Interviewer: The target is the PRC barrel domain of ribosome maturation factor RimM from Heliobacterium modesticaldum: PDSYYHFQLEGLSVFTEAGERLGQIEEILETGSNDVYVVRQASPPGEVLIPALKSVVLKVDLAAGTMTVRLPDGL

The starting nanobody, numbered sequentially, is: QLQLVESGGGLVQAGGSMRLSCAASGTIINAMVGWHRQAPGKQRELVAKILGGATRYDDSVKGRFTISRDNTKNTVYLQMNSLKVEDTAVYYCAALPWFGIGKSYWGQGTQVTVSS

Computed backbone of the complex, before any changes:
Amino acid sequence: PDSYYHFQLEGLSVFTEAGERLGQIEEILETGSNDVYVVRQASPPGEVLIPALKSVVLKVDLAAGTMTVRLPDGL
Amino acid sequence: QLQLVESGGGLVQAGGSMRLSCAASGTIINAMVGWHRQAPGKQRELVAKILGGATRYDDSVKGRFTISRDNTKNTVYLQMNSLKVEDTAVYYCAALPWFGIGKSYWGQGTQVTVSS
């Protein structure tokens, strides 16, 4: 299925299509429209916000512990 | 470039209340906005944050502080009740837009001083 419980997604390593690691999902915010994954970066320290949209979240591999995303506008 | 301006700080007695405002120069509807504070000699810490309908609070302020937003005014508020001397700090507003990887916009801060 294409839906997941939050505990299944927290802690996943998030990668771009090109293979760049963005960080690890630290928190999931339920905004009232789409969920937003808060991805913790270590270097530089900070956060990246990834909206849980079909066009953005391309793959979730729970066995590998990864999520693959497509960044808009060359981010 | 998004600019943020905090206001509403000042001197207040312990047990009192204060409301901070963070006015943005543009839309913040797709941004996570947070209030942070930094006491003298301490590291800056997150106090509360809001994105859409989701809010989160540091344990030290839960039940006493409330974050809210008015998207038509591009403004985020921090209502601070039951203030304690340890809440004394410079309070900063910060915004992290959707897809703004690694870049947050920060205000210049507003001083809150809680006297006993």

Designer: All structures and binding effects here are a model's predictions, presumably reasonable but not measured.

Interviewer: Consider L96->F, P97->E and G102->R in the binder's CDR3. L96 rests against target E47 and L49, while P97 grazes L49 and G102 grazes Q41 and E47. Do these edits raise, lower or preserve binding?

Designer: They lower predicted binding. R102 reaches target P44, but E97 only brushes L49, and F96 loses the leucine's close fit. That loss may matter, though no single edit can be blamed.

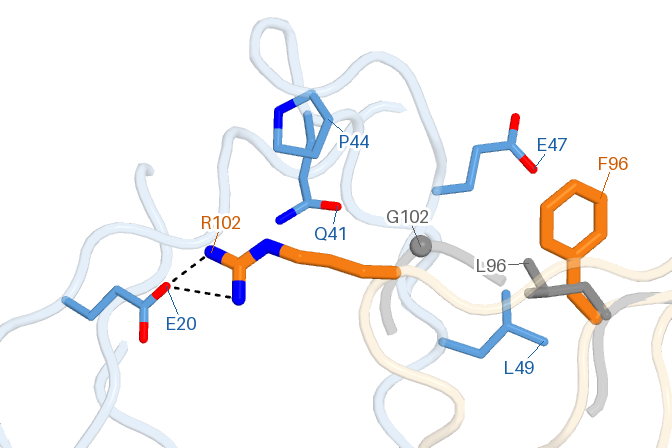
G102->R and L96->F near target P44, E47 and L49, with old side chains gray, new ones orange and target residues blue. In every panel, a dashed line is a polar contact in that particular model; the text goes by what most predictions agree on, which may be fewer bonds.

Interviewer: Binder I101, also in CDR3, lies against target V48. Does the I101->F design retain less affinity than the running best?

Designer: No, it is predicted to retain about the same, so isoleucine stays. The ring also meets target V48, apparently adding little.

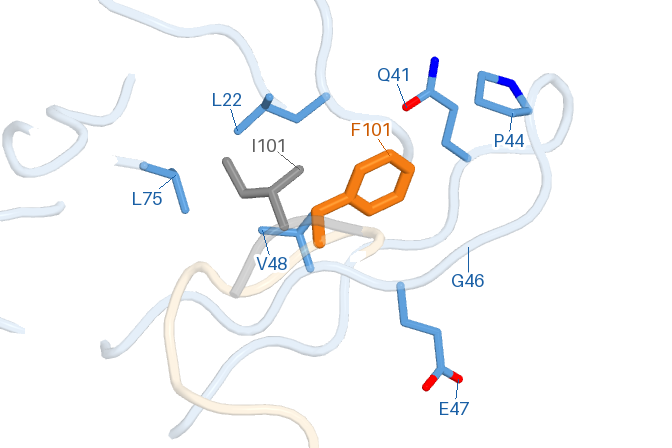
I101->F near target L22, Q41 and V48.

Interviewer: In CDR2, L51 nestles against target L29, T31 and V36. Should L51->Q be considered a downgrade?

Designer: Yes, a large predicted downgrade. The binder cannot be placed reliably, so its new contacts are unknown. A polar amide probably suits this mostly hydrophobic patch poorly.

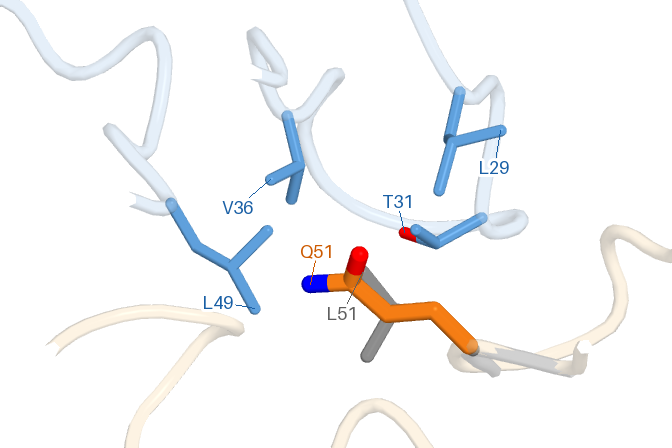
L51->Q laid onto the earlier design's pose, beside target L29, T31 and V36.

Interviewer: G100 in CDR3 has no consistent contact with the target. If G100->S were built, would it beat the running best?

Designer: Most likely, yes, and it becomes the running best. Serine only skims target E47 and V48, which hardly explains the gain. Replacing a flexible glycine may steady the loop.

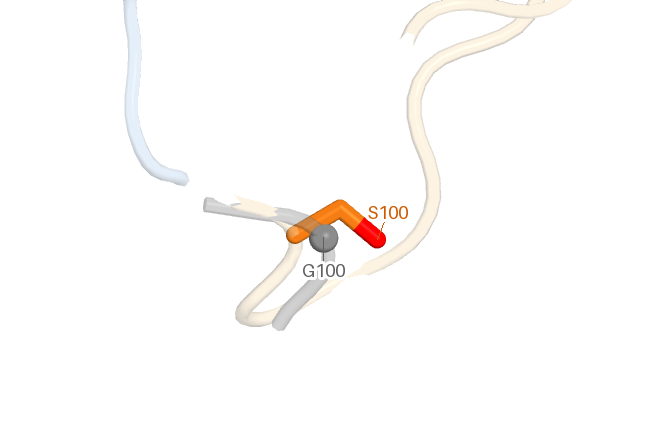
G100->S, with no target residue close enough to be drawn.

Interviewer: Consider I101->R, replacing the isoleucine against target V48. Does it raise, lower or preserve binding?

Designer: It raises predicted binding and is carried forward with S100. Arginine forms a salt bridge with target E20 and lies along L22. This spot may reward a side chain that combines packing with a polar tip.

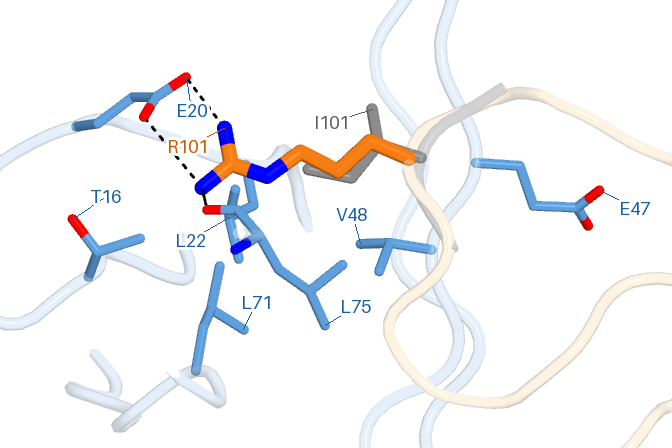
I101->R near target E20, L22 and V48.

Interviewer: F99 in CDR3 sits among target P51, V56, L71, P72 and L75, with a backbone hydrogen bond to L49. Does F99->Y retain less affinity?

Designer: Yes, far less in the prediction. The backbone bond survives, but the ring loses target V56, and binder W98 loses target N34. The hydrophobic pocket probably accommodates the added hydroxyl badly, since burying one without a partner is costly.

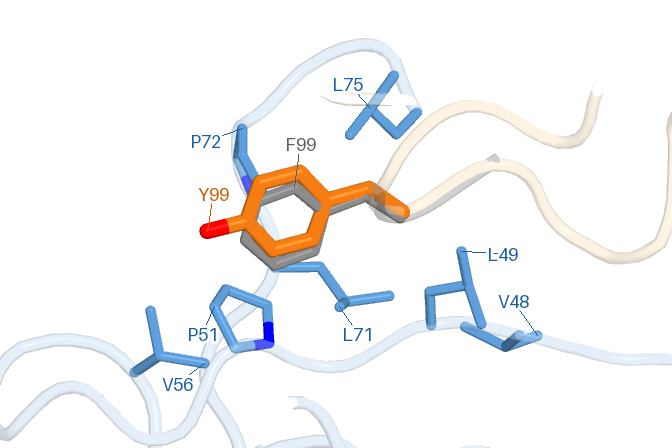
F99->Y among target P51, V56, L71, P72 and L75.

Interviewer: G52 in CDR2 brushes target T31. In CDR3, W98 covers target N34, V36, L49 and P51, and S100 skims E47 and V48. Is combining G52->L, W98->H and S100->W a downgrade?

Designer: Yes, a severe one, as modelled. L52 presses on target T31, H98 only grazes L49, and W100 enters the pocket that binder F99 uses. F99 shifts toward target V36 and L49 and loses its backbone bond. That rearrangement may be the cost, but the edits cannot be separated.

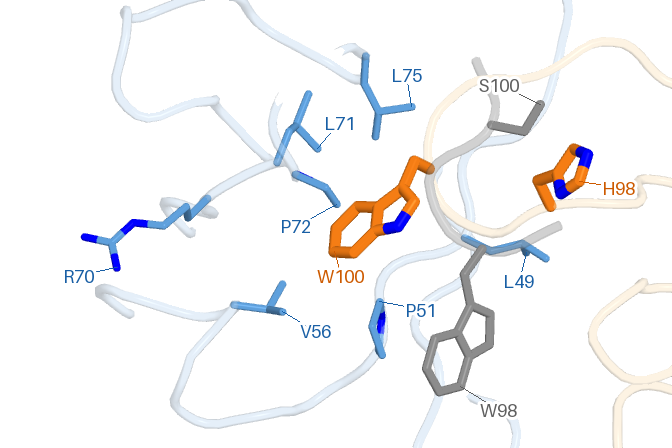
S100->W and W98->H near target L49, P51, V56 and L75.

Interviewer: Take G53->D, W98->I and R101->I. G53 in CDR2 bonds backbone to backbone with target T31, W98 covers the patch around target V36, and R101 meets target E20 and L22. Would this design beat the running best?

Designer: Probably not; they'd be about even, so nothing is kept. D53 retains the bond and adds packing against target T31 and G32. I98 holds only target L49 and P51, while I101 trades the salt bridge for target V48. Gains and losses may cancel.

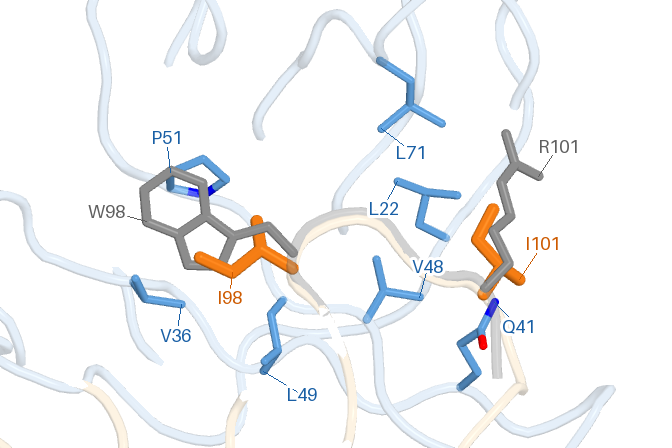
W98->I and R101->I near target V48, L49 and P51.

Interviewer: Consider G52->D alone, where glycine lightly touches target T31. What happens to binding?

Designer: It is predicted to fall sharply. Aspartate presses against target T31, while binder A54 loses target L29 and binder W98 loses target N34. The turn may need glycine's small size or backbone freedom, which would also fit the design containing L52.

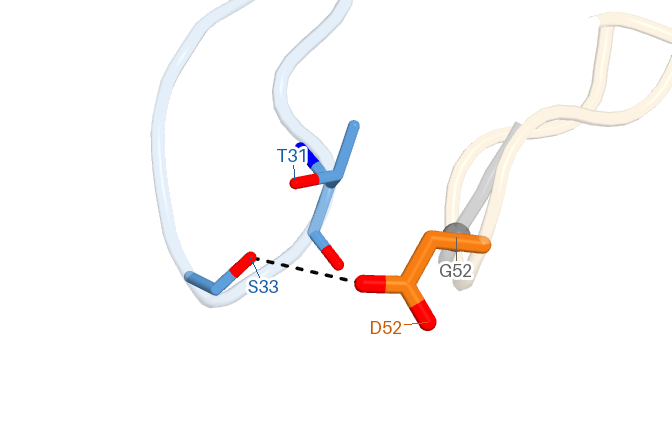
G52->D beside target T31 and S33.

Interviewer: In CDR1, I29 makes no lasting contact and M32 touches target L49. Does combining I29->S and M32->R with W98->F, on the target's V36 patch, leave less affinity?

Designer: No, predicted affinity is about the same, and the running best stands. S29 stays clear, and F98 covers target V36, L49 and P51. R32 keeps target L49 and forms a salt bridge with E47, but approaches the target's positive R40. Binder A54 and R56 also lose their packing against target L29, so the effects may offset one another.

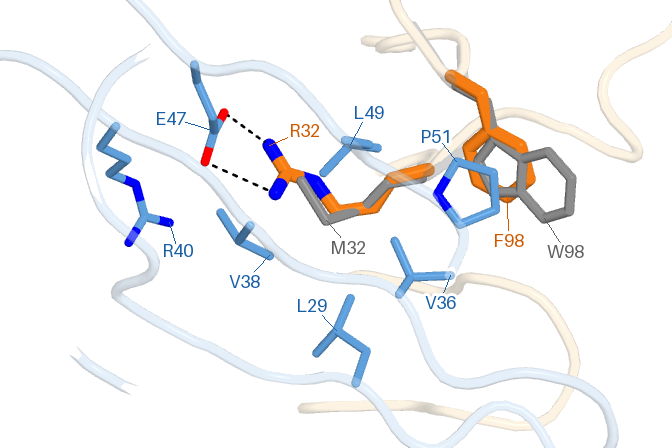
W98->F and M32->R near target V36, R40, E47 and L49.

Interviewer: Binder G53 has that backbone bond to target T31. Should G53->A count as a downgrade?

Designer: No, the prediction is essentially a lateral move, and glycine stays. Alanine makes the same bond, which needs no side chain atoms.

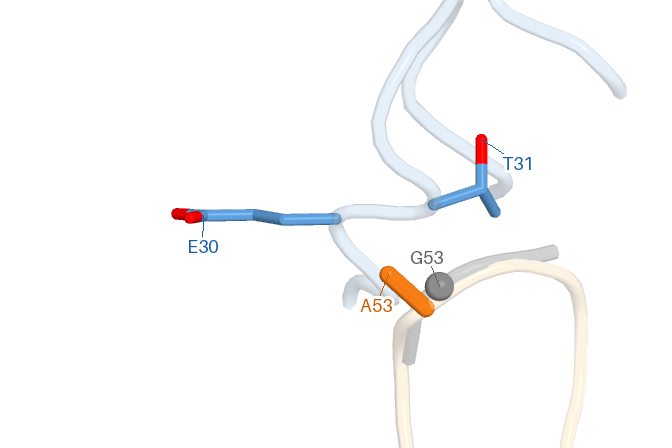
G53->A beside target E30 and T31.

Interviewer: R56 in CDR2 forms a salt bridge with target E27, bonds to the backbone of I28 and leans on L29. Binder L96 meets target E47 and L49, and R101 meets target E20 and L22. Would R56->S, L96->Y and R101->G together beat the running best?

Designer: Probably not; they are expected to fall far short. No dependable binding arrangement emerges. Removing both arginines' salt bridges is a plausible cause, though the bulkier Y96 could contribute.

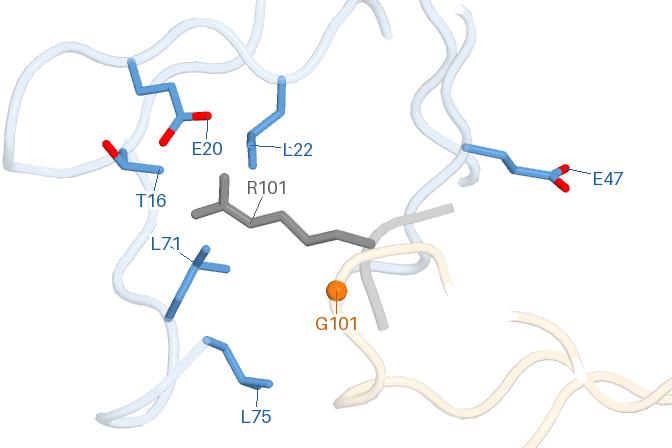
R101->G laid onto the earlier design's pose, near target E20 and L22.

Interviewer: Consider G53->R, putting a long, charged side chain at the backbone link to target T31. Does binding rise, fall or hold?

Designer: It holds, by prediction, and the edit is set aside. The bond persists with no added contact, so arginine probably points toward solvent.

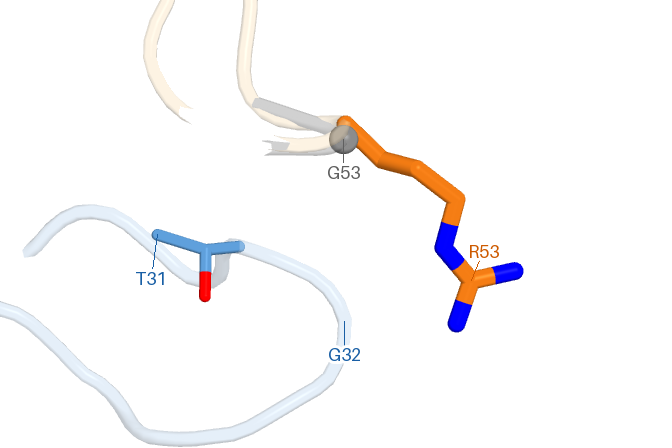
G53->R beside target T31 and G32.

Interviewer: Binder W98 still covers target N34, V36, L49 and P51. Does W98->F alone retain less affinity?

Designer: No, it is predicted to hold more, and becomes the running best. Phenylalanine gives up target N34 but keeps the hydrophobic partners, and binder F99 gains target I50. The smaller ring may let the loop settle better. This suggests that the accompanying CDR1 edits masked its benefit earlier.

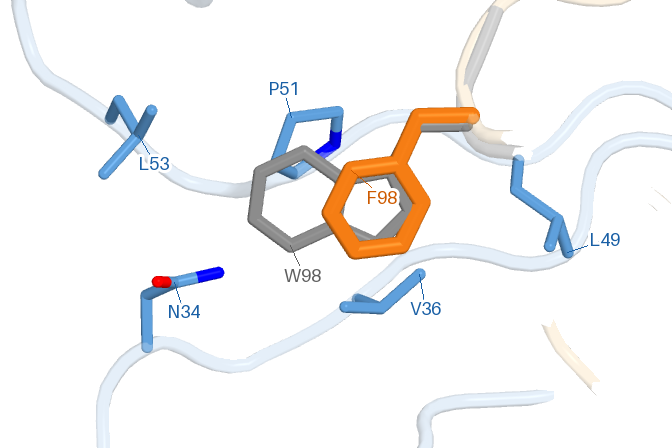
W98->F near target N34, V36, L49 and P51.

Interviewer: Is G53->Q, again at the backbone bond to target T31, a downgrade from this running best?

Designer: No, it is computed to be about level, so G53 remains. Glutamine keeps the bond and rests against target T31 and G32, but extra contact there seems to be worth little.

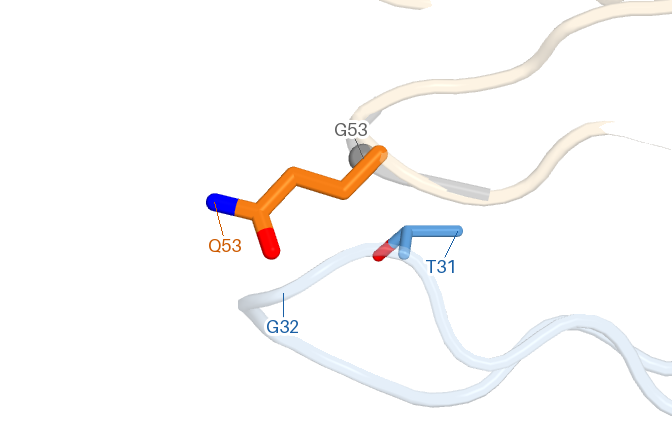
G53->Q beside target T31 and G32.

Interviewer: A31 in CDR1 and S104 in CDR3 have no regular target partners, and S100 skims target E47 and V48. If built, would a design with A31->M, S100->I and S104->Y beat the running best?

Designer: Most likely, yes, and all three are kept. I100 meets target L75 and Y104 hydrogen-bonds to target E47, while M31 stays off the interface. Binder R101 gives up its bonds to target E20 and L75, instead bonding to the L22 backbone and touching Q41 and G46. The broader CDR3 contact may explain the gain, but no edit earns individual credit.

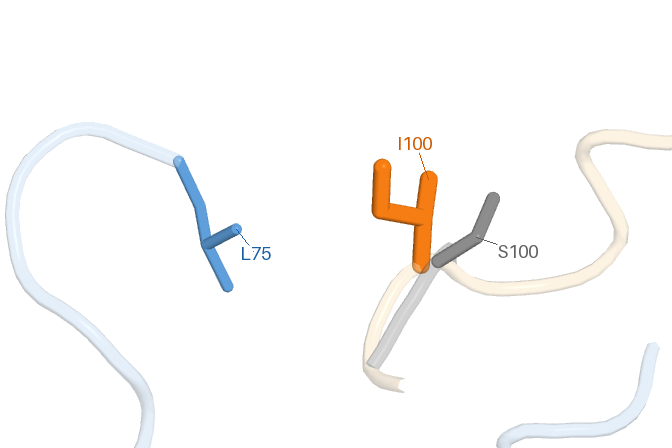
S100->I beside target L75.

Interviewer: Binder R101 now bonds to target L22 and lies against Q41, G46 and V48. Does R101->Y retain less affinity?

Designer: No, expected affinity is about the same, so arginine stays. Tyrosine contacts target R40, Q41, G46, E47 and V48 and bonds to the backbones of Q41, P44 and G46, while binder F99 loses target I50. It seems to be another way to combine packing and polar bonding.

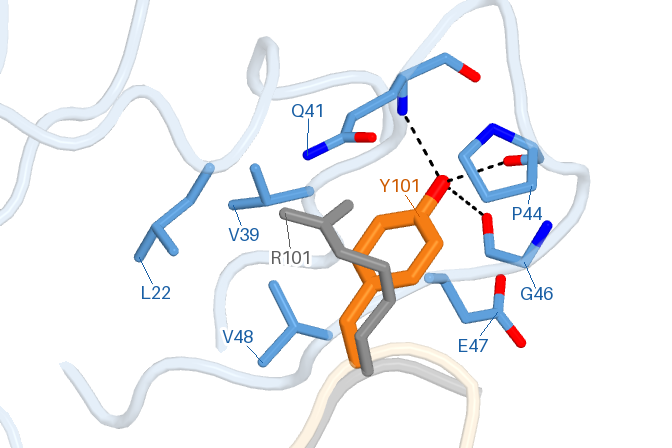
R101->Y near target Q41, P44, G46 and V48.

Interviewer: Which design is best overall?

Designer: The one carrying A31->M, W98->F, G100->I, I101->R and S104->Y, which is predicted to bind far better than the start, with a confidently modelled interface: QLQLVESGGGLVQAGGSMRLSCAASGTIINMMVGWHRQAPGKQRELVAKILGGATRYDDSVKGRFTISRDNTKNTVYLQMNSLKVEDTAVYYCAALPFFIRGKYYWGQGTQVTVSS

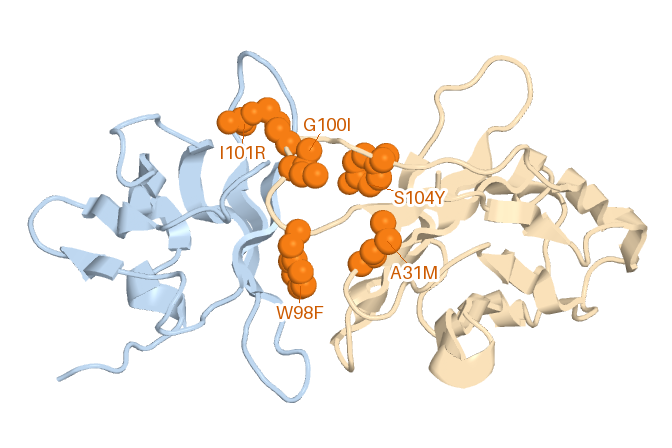
The final complex, with the target pale blue, the binder pale orange and side chains that differ from the start as orange spheres.

Interviewer: What does this target want from a binder?

Designer: The predictions favor a hydrophobic center: binder L51 on target L29, T31 and V36, binder F98 on target V36, L49 and P51, and binder F99 in the pocket around target V56, L71 and L75. Binder M32 and L96 also flank target L49.

Around that center, binder G53, F99 and G102 make backbone bonds to target T31, L49 and E47, respectively. Binder K49 and R56 offer positive charges to target E27, though neither is tested alone. Binder position 101 favors a large side chain with a polar end, arginine or tyrosine, while position 53 tolerates varied side chains without gain. M31, I100 and Y104 are favored only as a set.

The predictions argue against adding polarity at binder positions 51 and 99 or replacing G52. Less certainly, because the edits come in groups, they discourage aromatic rings at 96, tryptophan at 100, and removing the arginines at 56 and 101 together.